Mutating a minibinder against a fungal peptidoglycan-binding domain 1 protein

The target is the peptidoglycan-binding domain 1 protein from fungi: MKFTSAISALAFLTCVSASGTPLTQAQAQARLVPNGITASSSGGCTDRTVSTCTSYQGILSGTVDGVITLKNAAGLGSLVITGGTEVGHAGGTYSHANGYKVDVRHSTTLDNYIKSAFTKIANRGDGYPQWQAASGNIYCDEGSHWDITYY

The starting minibinder is: QVYTEEQRALFRELYRIADEAVEKSGDAEASERIDREFQDAIDNGEGSDQEIFEKYAARLRALQ

Backbone model:
Amino acid sequence: MKFTSAISALAFLTCVSASGTPLTQAQAQARLVPNGITASSSGGCTDRTVSTCTSYQGILSGTVDGVITLKNAAGLGSLVITGGTEVGHAGGTYSHANGYKVDVRHSTTLDNYIKSAFTKIANRGDGYPQWQAASGNIYCDEGSHWDITYY
Amino acid sequence: QVYTEEQRALFRELYRIADEAVEKSGDAEASERIDREFQDAIDNGEGSDQEIFEKYAARLRALQ
């Protein structure tokens, strides 16, 4: 087998992006928590119908894989998700509600990793700065958190 | 969760102060610890958002 013929030369790419399949809350937690990735919310809840919860219900497996890869590539001991599929986020095809996005807390280590590893691109239409990985995934600095899209 | 516009403004200002503190003190570890505690305090409702901001901004400025 050759990397060029398989395109499964995914081992060559530093970032692999795939949509995957929708997960339940429990399925996403079972993948995230052992990897040191936890959620935080003011409501202390995971109900996707409540905007102050942080929910994984319906998150795509590619998004979960992407945030685990990010946490490990940045050398973090832990990472906190502050937004998933819960209501109140912007709509669209590649939205939180459709399972393509997570919001994650800033940290100095994470911030430095994103800004050094990825390419600064034009600001988002609302003015927030953003960086793009070679995979096409987008990391938007919304001030309170990173808004990350895993395509 | 969806943060309010007021919370988002406080986060931006706190992180601006944190960047300045690290630039002047060189103590990125202390700044990161203070930032994490701030984020926890906001999420846990450990006071009004303004009171929380003022407490942690003062701690960051003290690093300078």

All structures and binding outcomes here are computational predictions, and none comes from an assay.

The first step is Y15Q, and the binder bearing it is predicted to engage the target far less tightly than the parent sequence does. Tyr15, in the binder's first helix, rests against the target's His106, Gly143 and Ser144. With glutamine there, no reliable complex emerges, perhaps because the flexible amide cannot replace the ring's packing.

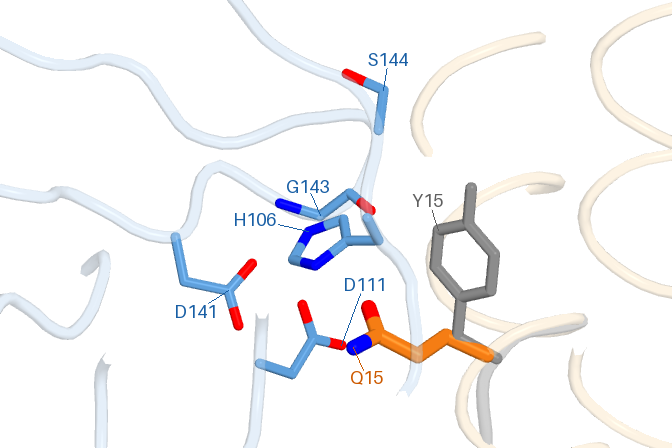
Y15Q is laid onto the parent's pose near target His106, Gly143 and Ser144, with the old side chain gray, the new one orange and target residues blue. The close-ups each come from a single predicted structure, whose polar contacts are dashed; the discussion ignores those that don't recur across predictions.

R8N+R12Y+L14F appears, in the model, to improve binding. All three sit in the first helix. Arg8 forms a salt bridge with the target's Glu142, whereas Asn8 hydrogen bonds to Tyr128, Ser144 and the Glu142 backbone. Arg12 touches only Gly143, but Tyr12 lies against Tyr128 and the loop from Asp141 to Gly143, hydrogen bonding to Asp141. Neither residue at binder position 14 makes a lasting contact. A close fit to this loop may matter more than opposing its negative charge, though no mutation can take sole credit. This variant becomes the parent sequence.

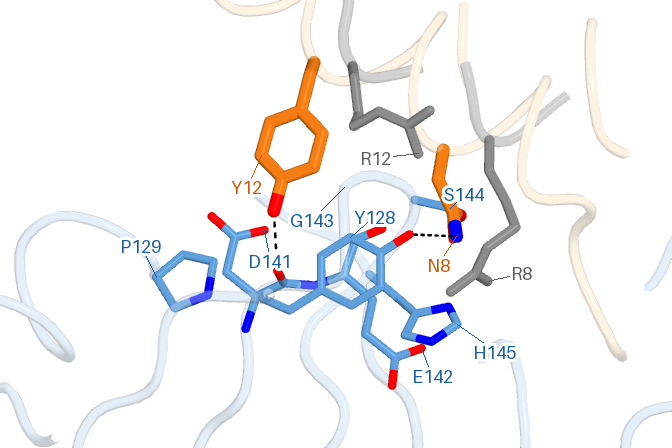
R12Y and R8N are shown with target Tyr128, Asp141, Glu142 and Ser144.

By the model's reckoning, Q1Y+E32Q gives a much weaker binder than the parent sequence. The binder's Gln1 hydrogen bonds to target Ser42, while its backbone bonds to Cys53, Thr54, Thr82 and Glu86. Glu32, in the second helix, leans on target Thr108. The variant has no dependable pose. A ring may be too bulky for the enclosed N-terminal site, but either mutation could be responsible.

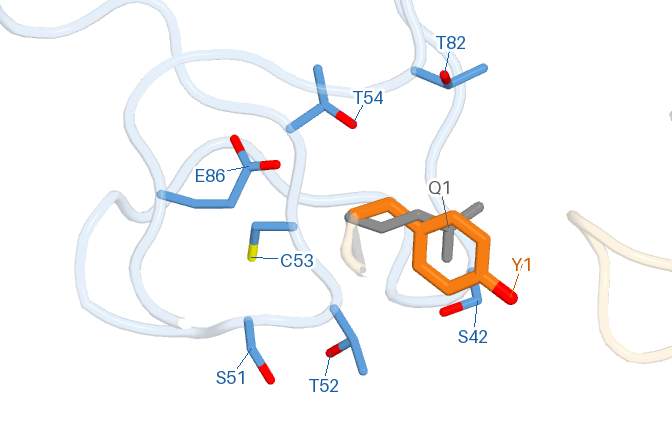
Q1Y is shown among target Ser42, Cys53, Thr54, Thr82 and Glu86.

Predicted binding by E5V+Y15M trails far behind that of the parent sequence. Glu5 only grazes the target's Tyr128, and Val5 has no persistent contact. Met15 sits against His106 as Tyr15 does, and the binder's Val2 loses touch with His89. These small differences do not explain so large a drop.

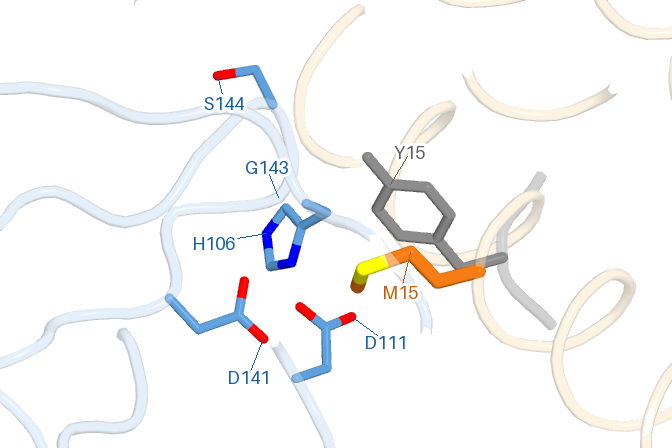
Y15M is shown near target His106 and Asp111.

With F11L+Y15N, the binder is predicted to hold the target more tightly than the parent sequence does. Leu11 keeps the phenylalanine's contact with target Ser144 but not with Gly143. Asn15 stays against His106 and adds a hydrogen bond to Asp111. Farther along the helix, the binder's Asp19 and Val22 now reach Thr108, although Asp19 comes close to the similarly charged Asp111 and Asn8 loses its hold on Tyr128 and Glu142. Asparagine is shorter than tyrosine, glutamine or methionine, which may let the helix settle closer. Both mutations are carried forward.

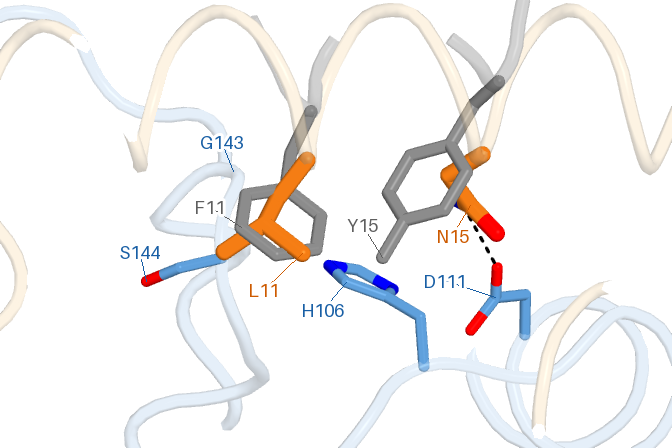
Y15N and F11L are shown with target His106, Asp111, Gly143 and Ser144.

Q1E appears to impair binding in the prediction. Glu1 keeps the glutamine's hydrogen bonds, including those to target Ser42, so lost contacts are not the explanation. The two side chains are nearly the same shape, and the likely cost is a negative charge in an enclosed site near the target's Glu86.

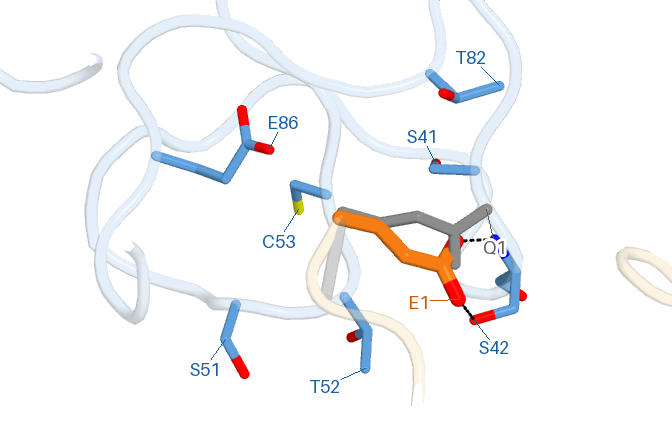
Q1E is shown among target Ser42, Thr52, Thr82 and Glu86.

The model rates Y3T a far weaker binder than the parent sequence. Tyr3, in the binder's N-terminal loop, touches both Thr82 and Ser144 of the target. Threonine is probably too short to span them, and the variant finds no convincing placement.

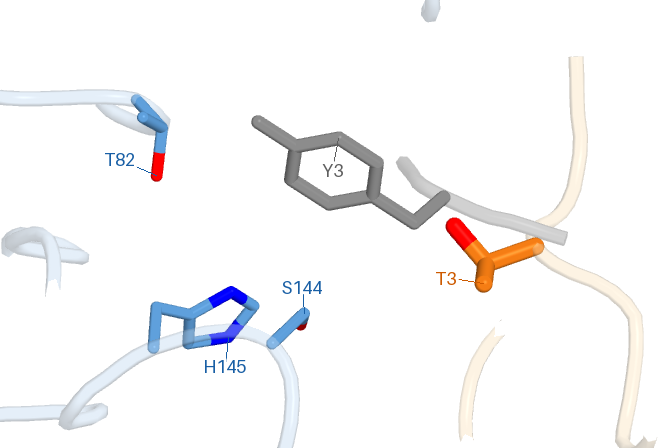
Y3T is laid onto the parent's pose beside target Thr82, Ser144 and His145.

Computed binding by V2A+Y12E falls well below that of the parent sequence. Val2 pairs its backbone with target Ser51 and nestles against Gly88, while Tyr12 here rests on Gly143. No trustworthy pose is obtained. Alanine offers less packing surface, and glutamate would bring a negative charge toward Asp141 and Glu142, so both are plausible causes.

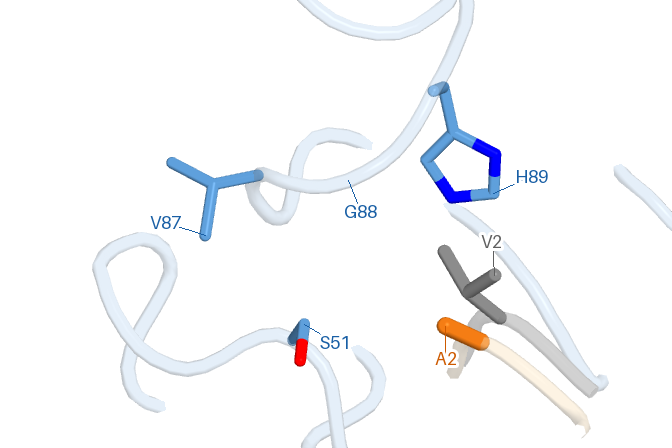
V2A is shown with target Ser51, Val87, Gly88 and His89.

The binder bearing Q1R+Y3F is expected to engage the target much less tightly than the parent sequence does. Arginine puts a long, charged side chain where Gln1 bonds to target Ser42, and phenylalanine removes the hydroxyl from the ring lying on Thr82 and Ser144. Tyr3 makes no hydrogen bond to the target, so position 1 is the likelier culprit, but there is no reliable pose to confirm that.

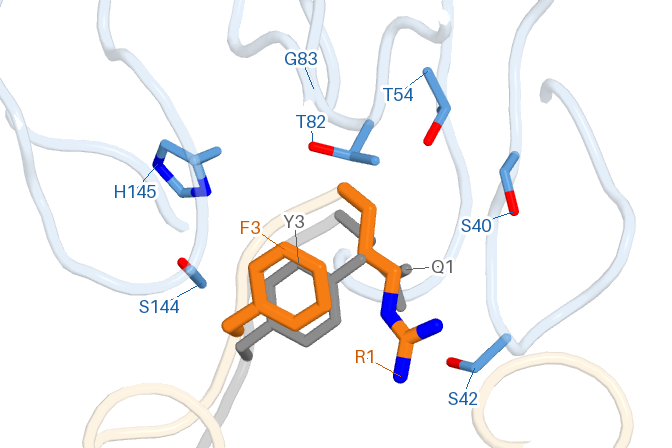
Q1R and Y3F are laid onto the parent's pose near target Ser42, Thr82 and Ser144.

Q1Y+Y12R+D43N appears to damage predicted binding severely. Besides replacing Gln1 and the ring on target Gly143, it neutralizes Asp43, a second-helix residue that forms a salt bridge with the target's Arg105 and a hydrogen bond with Ser40. An amide cannot supply that charge pairing. The complex is too uncertain to apportion blame.

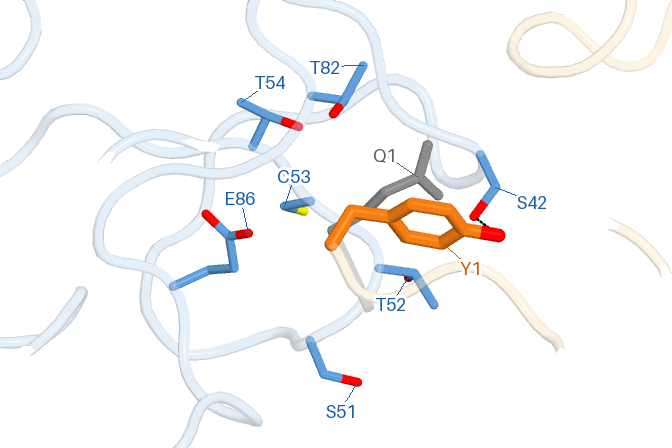
Q1Y is shown with target Ser42, Thr52, Cys53 and Glu86.

By the model's estimate, Q1H+E32I+Q39H is a far poorer binder than the parent sequence. In the parent, Glu32 now hydrogen bonds to target Thr109, which isoleucine's side chain cannot do, and Gln39 lies along Arg105 and bonds to the His106 backbone. Rigid histidine rings may reproduce neither that geometry nor Gln1's, though the variant gives no credible pose to inspect.

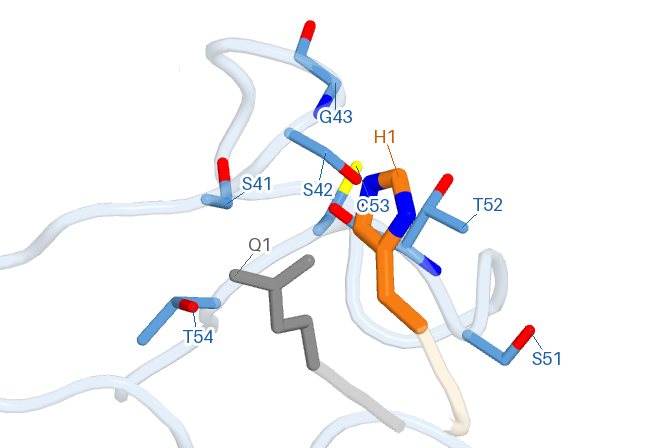
Q1H is laid onto the parent's pose among target Ser41, Ser42, Thr52 and Cys53.

Modelled binding by V22I+E32R+D35E lags far behind that of the parent sequence. Val22 sits against target Thr108, and Asp35 merely brushes His106 and Ser107. Both of those replacements are conservative, whereas arginine swaps Glu32's hydrogen bond acceptors for donors beside Thr109. That makes E32R the natural suspect, although it is not isolated and the pose is unresolved.

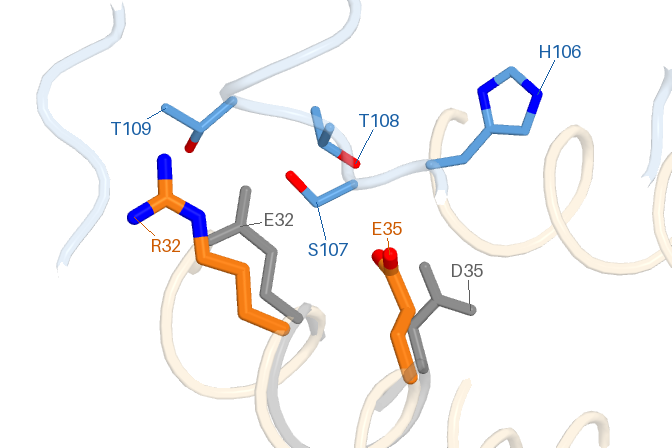
E32R and D35E are laid onto the parent's pose by target His106, Ser107, Thr108 and Thr109.

The binder bearing L11F is predicted to grip the target more tightly than the parent sequence does. Leu11 touches only target Ser144, while the restored phenylalanine also covers Gly143, whose lack of a side chain probably suits a flat ring. The binder's Asn8 regains Tyr128 and Glu142, and Tyr3 reaches His145, although Asn15 loses its bond to Asp111 and Gln39 its bond to His106. This becomes the parent sequence. It differs from the second step's design only by Y15N, so the earlier gain can be credited to that mutation.

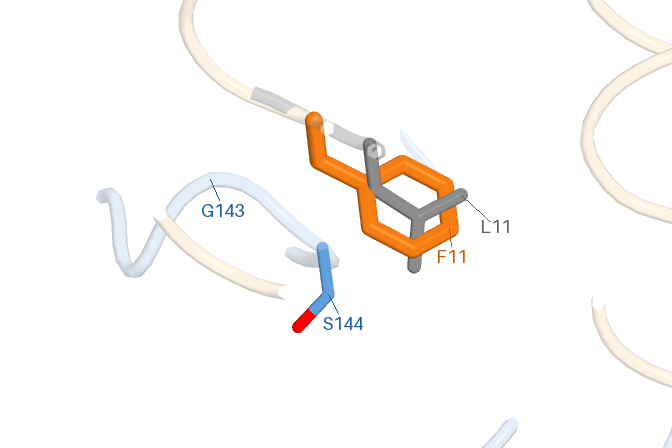
L11F is shown against target Gly143 and Ser144.

N8R appears to weaken modelled binding greatly. Asn8 hydrogen bonds to target Tyr128 and Ser144 and touches Glu142, and the arginine variant has no well-defined pose. Arg8 pairs with Glu142 in the starting design, so context seems to matter: with Tyr12 and Asn15 in place, the long side chain may no longer fit.

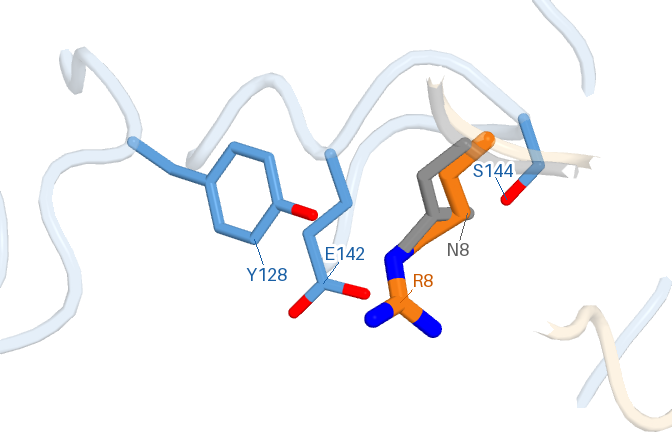
N8R is laid onto the parent's pose near target Tyr128, Glu142 and Ser144.

The model judges A18H+E32L+D43L a much weaker binder than the parent sequence. Ala18 scarcely reaches target Thr108, and histidine adds bulk there. The leucines cannot make Glu32's hydrogen bonds to Thr108 and Thr109 or Asp43's links to Ser40 and Arg105. No dependable complex forms, consistent with these patches preferring polar partners.

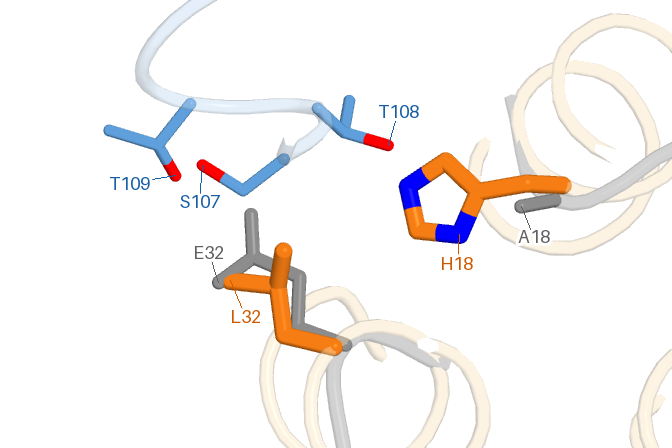
E32L and A18H are laid onto the parent's pose beside target Ser107, Thr108 and Thr109.

Expected binding by F11L+Y12G+D43N falls far short of the parent sequence's. Glycine removes the ring covering target Tyr128 and Asp141 through Gly143, and may destabilize the helix. Leu11 is already the less favored option, and Asn43 gives up the charge facing Arg105. With no reliable pose, their shares cannot be separated.

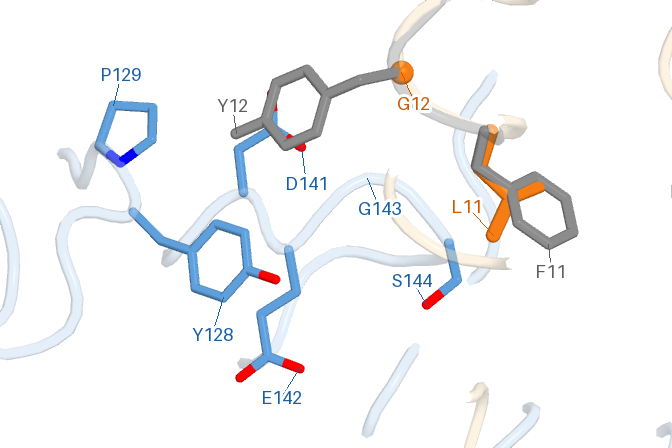
Y12G and F11L are shown with target Tyr128, Asp141, Gly143 and Ser144.

The best design overall carries R8N+R12Y+L14F+Y15N. It is predicted to bind far better than the starting design, with a confidently modelled interface, and its sequence is: QVYTEEQNALFYEFNRIADEAVEKSGDAEASERIDREFQDAIDNGEGSDQEIFEKYAARLRALQ

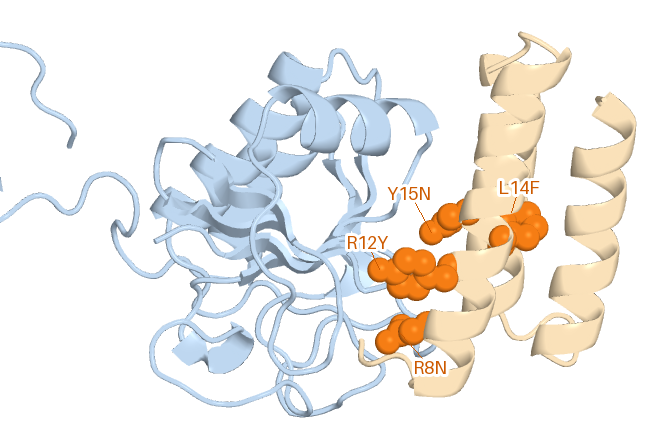
The whole final complex is shown with the target pale blue, the binder pale orange and side chains that differ from the start as orange spheres.

The predictions favor an N-terminus that tucks in beside target Ser42 and Ser51 to Thr54, with neutral glutamine at binder position 1, valine at 2 and a large ring at 3. Along the target's loop from Asp141 to Ser144, they favor short amides at binder positions 8 and 15 and aromatic rings at 11 and 12. Asp19, Val22 and Glu32 meet the target around Thr108, while Gln39, Asp40 and Asp43 gather around Arg105.

The clearest things to avoid, each tested alone, are glutamate at position 1, threonine at 3, leucine at 11, glutamine at 15 and, in the improved design, arginine at 8. Keeping Val2, Tyr12, Glu32 and Asp43 also looks sensible, but that evidence comes only from combined mutations.